The target is 2-amino-4-hydroxy-6-hydroxymethyldihydropteridine pyrophosphokinase from Bacteroidota: MNIVYLLLGGNLGNSKKIFKHAIQMLGITVGPVSHSSSLYESQPWGFKHKNNFINQALKVSTNLSPIQILNACLLVEKQLGRIRVKADNYQARIIDIDILLYNTEIINDKDLIIPHLHLHNRRFALLPLSEIASNQIHPKFDKTIAQLLYSCSDDSNVCKL

The starting design is a 63-residue minibinder: MTKEEREEIYERYFQLLKINFEFLLDLAEDDDVTLEEFLEQIEAFVNGFLPFLSIYDDSSFSR

The site is largely helical. One stretch of the target presents Lys17, His21, Gln24, Met25, Ile28 and Thr29, and another runs from Pro66 to Leu80. Binder helix 1 lies mainly along the first stretch, while helix 2 meets the second and also reaches target Thr29. All structures and outcomes here are computed, and no affinity is measured. Each mutant is compared with the working design, the best so far, and edits always name binder positions.

The predicted binding outcome for R12Y/F23R, with the starting design as the point of comparison, is a loss. In binder helix 1, Arg12 originally rests on target Ile28, and Phe23 on target His21 and Leu80. The mutant has no reliable pose. A charge may be poorly suited to the surface of target Leu80, but the effects of the edits cannot be separated.

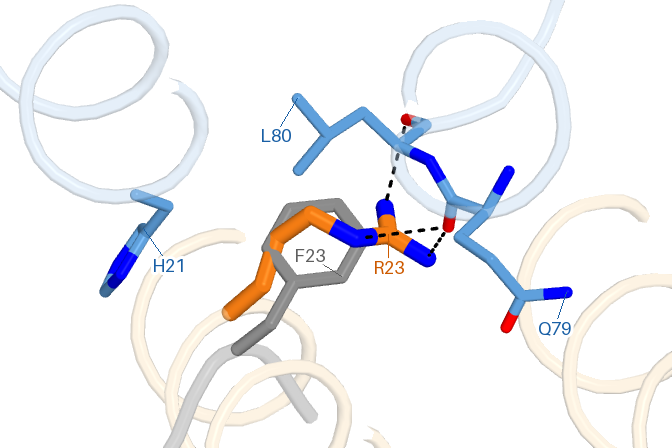
F23R is shown with the old side chain in gray, the new one in orange, and target His21, Gln79 and Leu80 in blue. Throughout, dashed lines are the polar contacts of just the one model drawn; the text follows the consensus of the predictions, so the two can differ.

All told, the L16P/E22I mutant is predicted to bind the target more weakly. Binder Leu16 sits against target Ile28 and Thr29, whereas binder Glu22 only grazes the site. The new contacts are uncertain. Proline lacks the backbone NH that a helix uses for hydrogen bonding, so it may distort helix 1 as well as remove the leucine's packing.

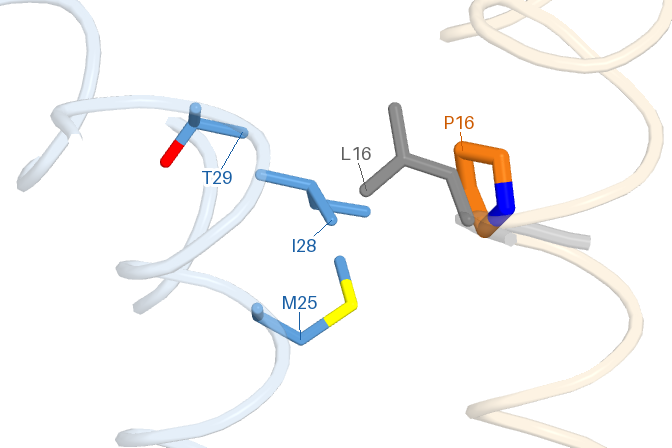
L16P is shown with target Met25, Ile28 and Thr29.

Were the binder to take on R12K/F23A, the expected result would be an improvement in binding. Binder Lys12 keeps the positive charge and the contact with target Ile28. Binder Ala23 still meets target His21 but no longer reaches Leu80. Nearby, binder Leu16, Ile19 and Asn20 pick up target Met25, His21 and Gln79, respectively, while binder Gln15 and Ile19 leave target Ile28. Helix 1 may be better seated, though neither edit can be credited alone. Both enter the working design.

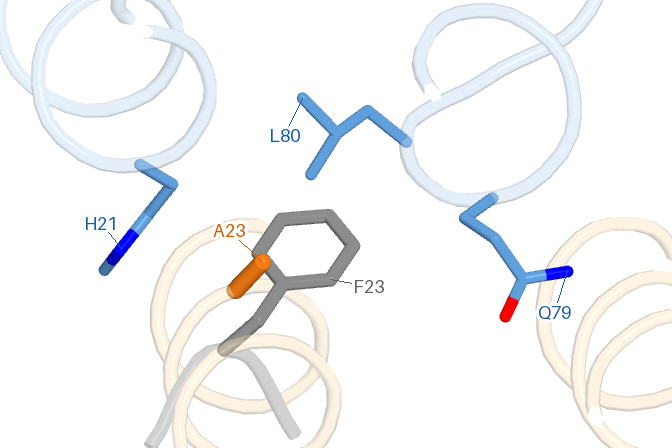
F23A is shown with target His21, Gln79 and Leu80.

The computed outcome for P51T/R63Q, against this new working design, is a large loss. Binder Pro51 in helix 2 only brushes target Leu75, and the binder's terminal Arg63 has no lasting contact. The mutant cannot be placed with confidence, and such sparse contacts do not explain why.

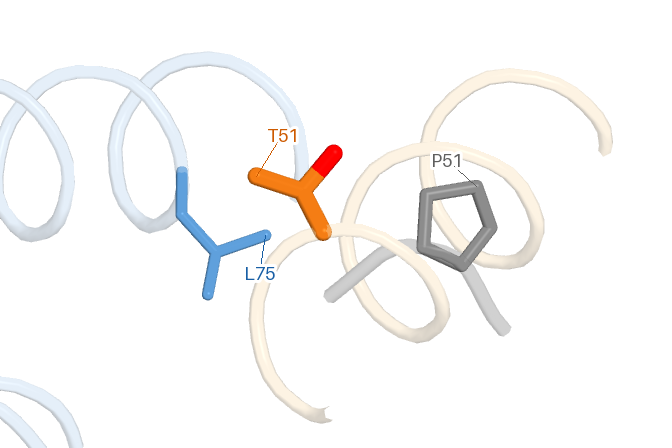
P51T is shown beside target Leu75.

Overall, the L16I/L27F mutant is predicted to bind much more weakly. In helix 1, binder Leu16 lies on target Met25, Ile28 and Thr29, and binder Leu27 on target Ile94. No dependable pose remains. Isoleucine branches close to the backbone and phenylalanine adds bulk, so either could spoil the fit despite being hydrophobic.

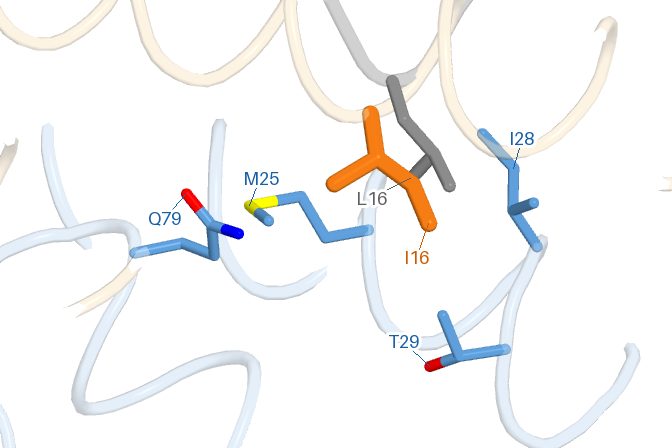
L16I is shown with target Met25, Ile28, Thr29 and Gln79.

Were the binder to adopt D32E/E37D/Q41K, the modelled result would be a loss of binding. Binder loop position 32 gives up a faint contact with target Leu12. In helix 2, Asp37 gains target Ile83, and Lys41 keeps target Gly81 while adding packing and a backbone hydrogen bond at target Leu80. Other contacts form along that helix, but binder Phe52 leaves target Val76. The contacts do not clearly explain the loss, and a new hydrogen bond evidently guarantees no gain.

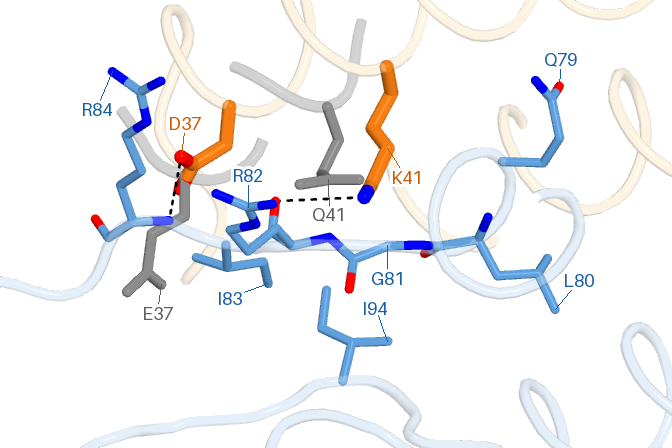
Q41K and E37D are shown with target Gln79 through Arg84 and Ile94.

The predicted outcome for K12R/E22K, relative to the working design, is a large loss. Binder Lys12 contacts target Ile28, and binder Glu22 skims target His21. The mutant's placement is unreliable. Arg12 is compatible with the starting pose, which casts some suspicion on the charge reversal at position 22, near the target helix bearing Lys17.

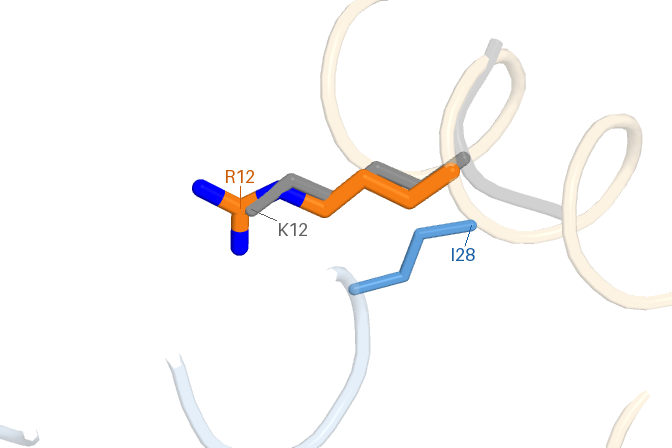
K12R is laid onto the earlier design's pose beside target Ile28.

Taken as a whole, the D26N/G48H mutant is expected to bind far more weakly. Binder Asp26 rests against target Lys17 and hydrogen-bonds to target His21, while the backbone of binder Gly48 in helix 2 bonds to target Gln79. No trustworthy pose emerges. Removing a negative charge beside lysine could be costly, as could placing a ring where the backbone approaches the target.

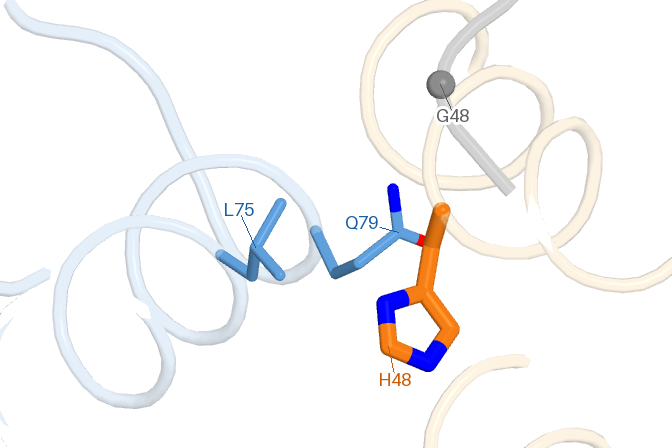
G48H is laid onto the earlier design's pose with target Leu75 and Gln79.

Were the binder to take on E29K/F52L, the predicted result would be a large loss of binding. The ring of binder Phe52 spans target Met25, Thr29, Leu75, Val76 and Gln79, linking both stretches of the site. The new contacts are unresolved, but leucine may cover this patch less well. E29K also puts a positive charge at a position that grazes target Lys17, so repulsion may contribute.

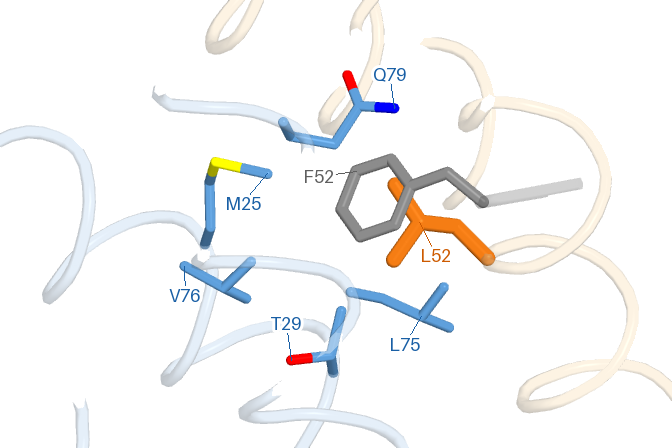
F52L is shown with target Met25, Thr29, Leu75, Val76 and Gln79.

The computed binding outcome for A44L/G48E is a wash. Binder Leu44, like the alanine, makes only glancing contact with target Lys78 and Gln79. Binder Glu48 trades the glycine's backbone hydrogen bond to target Gln79 for a salt bridge with target Lys78. The exchange may be roughly even, and position 48 evidently can accept a side chain. Neither edit is kept.

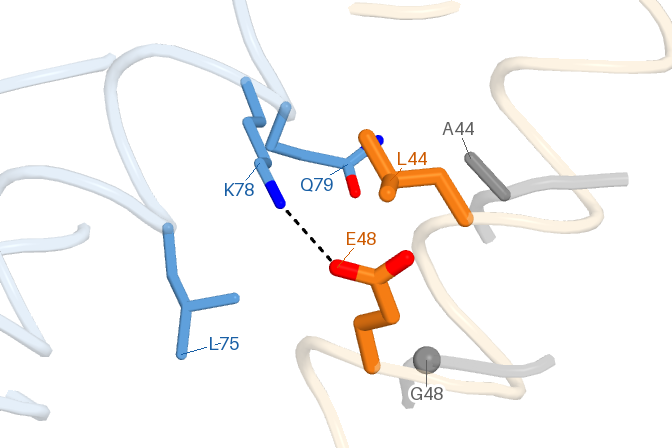
G48E and A44L are shown with target Leu75, Lys78 and Gln79, with the old binder laid onto the new pose.

All told, the D32W/F49L mutant is predicted to bind about as well as the working design. Binder Trp32 finds no stable contact, and binder position 49 stays at the fringe of target Gln79. The pose shifts, adding a hydrogen bond from binder Asn20 to target Gln79 and a salt bridge from binder Asp26 to target Lys17. Some helix 1 packing is lost, perhaps offsetting these gains, and the edits are set aside.

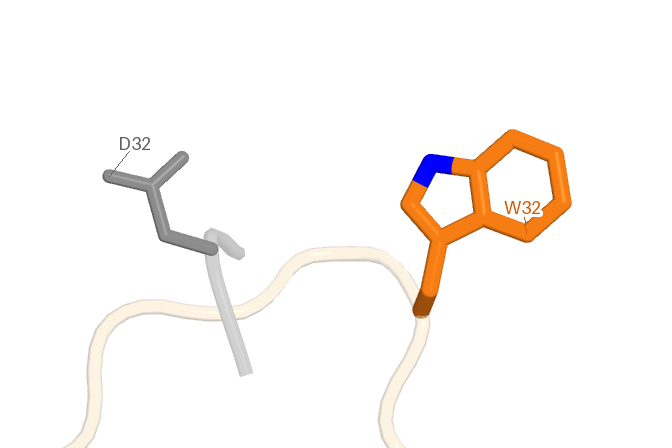
D32W is shown with the old binder laid onto the new pose and no target residue near enough to draw.

Were the binder to acquire I19R/A44L, the expected result would be a large loss of binding. Binder Ile19 nestles among target His21, Gln24 and Met25, and the mutant yields no credible pose. Because the peripheral A44L is tolerated alongside G48E, the likelier cause is a long, charged arginine at a closely packed position.

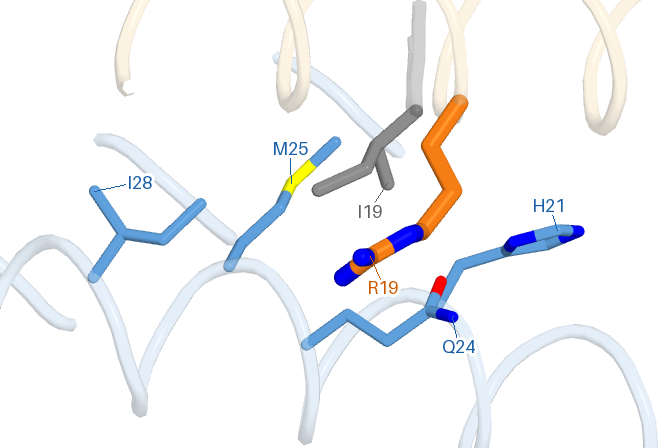
I19R is laid onto the earlier design's pose with target His21, Gln24, Met25 and Ile28.

The modelled outcome for N20Q/F52S, compared with the working design, is a loss. Binder Gln20 retains the packing on target Met25 and Gln79 and adds a hydrogen bond to the latter. Binder Ser52, however, keeps none of the ring's contacts. The lost nonpolar coverage probably outweighs the new bond.

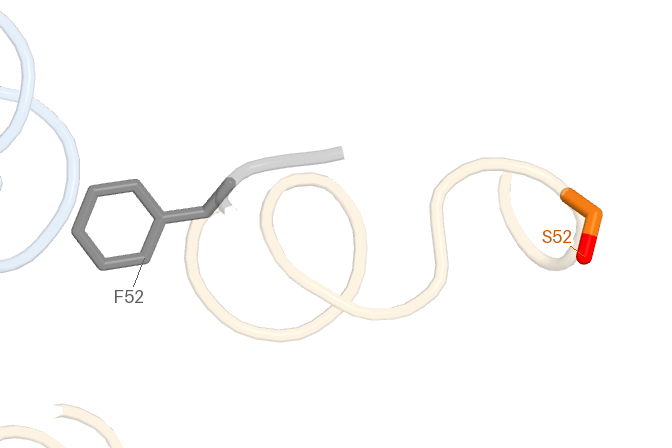
F52S is shown with the old binder laid onto the new pose and no target residue within drawing range.

Overall, the L16F/I19V mutant is predicted to bind much more strongly. Binder Phe16 keeps target Met25 and Thr29, leaves Ile28, and reaches across to Leu75 and Gln79. The smaller binder Val19 retains target Gln24 and Met25 but not His21. As the pose shifts, binder Gln15 regains target Ile28, and the backbones of binder Ala44 and Ile55 hydrogen-bond to target Gln79 and Gln68, respectively. Binder Phe52 releases target Val76 and Gln79. The new ring plausibly bridges the two sides of the site while valine makes room, although neither edit is isolated. Both join the working design.

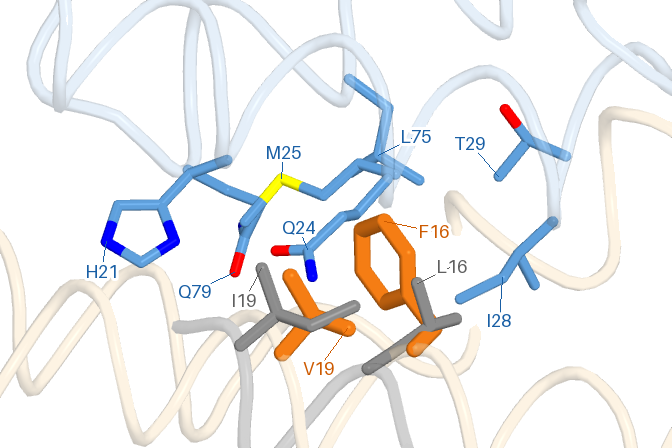
L16F and I19V are shown with target His21, Gln24, Met25, Ile28, Thr29, Leu75 and Gln79.

Were the binder to take on F49S/F61Y/R63Q, the computed result would be a loss of binding. Little changes locally: binder Ser49 now grazes target Gln79, binder loop position 61 stays on target Ile67, and the terminal residue remains free. Despite some new helix 1 packing, target Gln79 loses its contact with binder Phe16 and its hydrogen bonds with binder Gln41 and Ala44. One possibility is that binder Phe49 supports this arrangement indirectly.

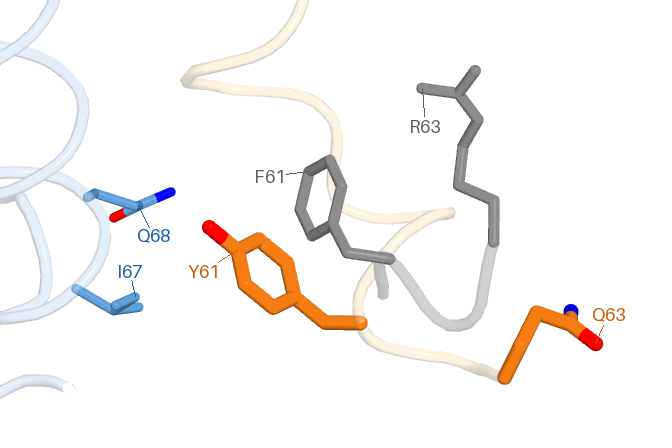
F61Y and R63Q are shown with target Ile67 and Gln68, with the old binder laid onto the new pose.

The predicted outcome for F16L/D26K, set against the working design, is a large loss. The edits remove the bridging ring of binder Phe16 and the carboxylate of binder Asp26, which forms a salt bridge with target Lys17 and a hydrogen bond with target His21. The mutant's pose is uncertain, but reduced packing and repulsion between lysines are both plausible causes.

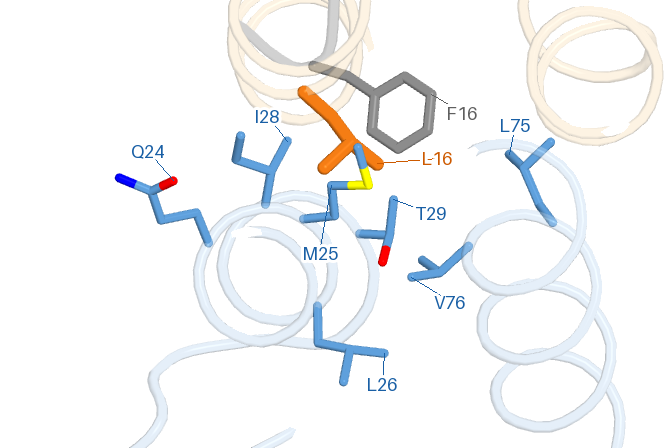
F16L is laid onto the earlier design's pose among target residues including Met25, Ile28, Thr29, Leu75 and Val76.

All told, the N20S/F45I/R63Q mutant is expected to bind more strongly. Binder Ser20 touches target Met25 and Gln79 more lightly than asparagine does, binder position 45 remains marginal to target Gln79, and binder Gln63 just reaches target Asp109. Binder Val19 also gains target His21. Smaller side chains may let the helices settle, but the contacts offer no firm explanation. All three edits are carried forward.

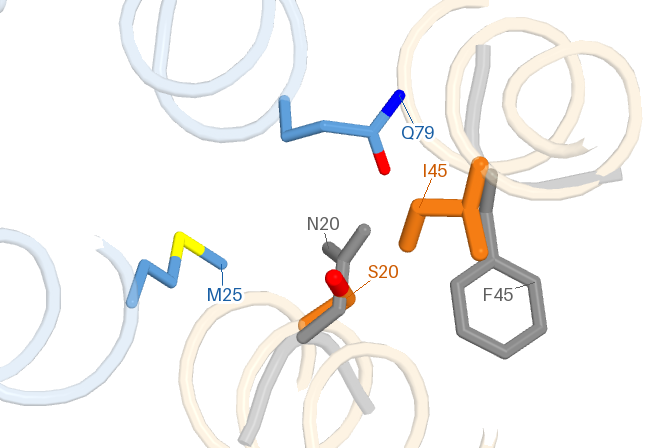
N20S and F45I are shown with target Met25 and Gln79.

Were the binder to adopt E22D/A23F/Y56L, the predicted result would be a large loss of binding. Binder Asp22 loses the glutamate's faint contacts, while binder Phe23 extends beyond target His21 to Lys17 and Ile18 in a different pose. Binder Tyr56 in helix 2 hydrogen-bonds to the backbone of target Thr29 and rests on target Leu64. Leucine, shorter and without a hydroxyl, does neither, which may free that end of the helix.

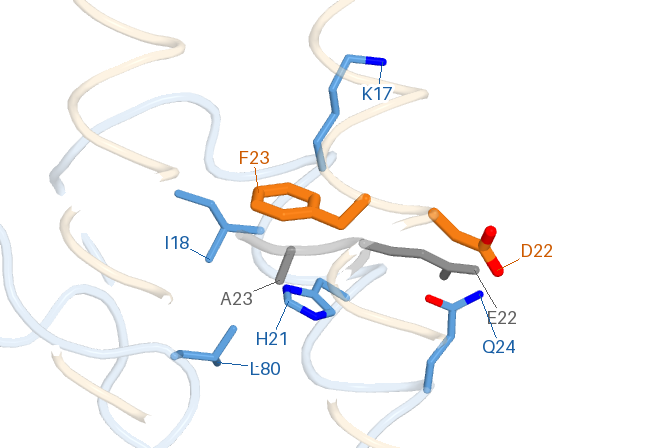
A23F and E22D are shown with target Lys17, Ile18, His21, Gln24 and Leu80.

The computed binding outcome for E22D/A23F/S54K, against the working design, is a wash. Binder Asp22 grazes target His21, binder Phe23 adds target Leu80 to its His21 contact, and binder position 54 stays off the target. The pose shifts, and binder Val19 loses target His21. Since the shared E22D/A23F pair is tolerated here, Y56L is the probable cause of the preceding loss. The working design is unchanged.

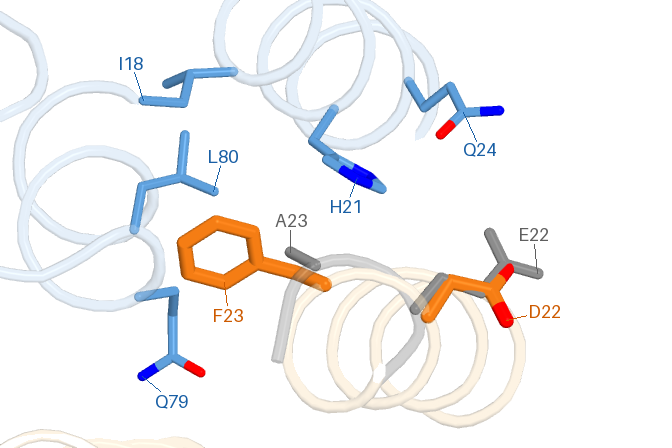
A23F and E22D are shown with target Ile18, His21, Gln24, Gln79 and Leu80.

The best design overall carries R12K/L16F/I19V/N20S/F23A/F45I/R63Q. Its interface is modelled with confidence, and it is predicted to bind far better than the starting design. Its sequence is: MTKEEREEIYEKYFQFLKVSFEALLDLAEDDDVTLEEFLEQIEAIVNGFLPFLSIYDDSSFSQ

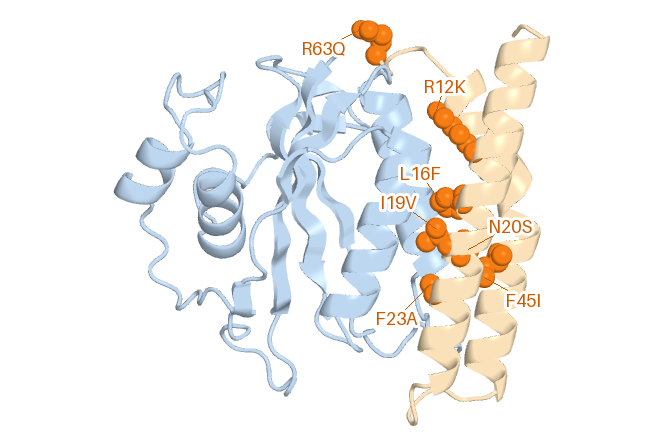
The final complex shows the target in pale blue and the binder in pale orange, with side chains that differ from the start as orange spheres.

For this target, the predictions favor aromatic side chains that bridge the two helical stretches. Binder Phe16 and Phe52 both cover target Thr29 and Leu75, with Phe16 also reaching target Met25 and Gln79. Binder Tyr56 adds a ring against target Leu64 and a hydrogen bond to the backbone of target Thr29. Along binder helix 1, the favored pattern has Lys12 and Gln15 on target Ile28, a compact hydrophobic residue at 19 against target Gln24 and Met25, and an acid at 26 near target His21 and Lys17. Small residues suit binder positions 20 and 23, although 23 can also accommodate phenylalanine. Binder helix 2 is held by hydrogen bonds from Gln41 and the Ala44 backbone around target Gln79, and from the Ile55 backbone to target Gln68. In the binder's tail, Phe61 meets target Pro66 and Ser62 bonds to target Asp109.

The predictions disfavor smaller replacements for the rings at binder positions 16, 52 and 56, proline at 16, arginine at 19, and lysine at 22, 26 or 29. They also suggest caution in replacing binder Pro51 or making binder position 49 polar, even though neither has much direct contact. Because every mutant combines edits, these preferences for single positions remain inferences.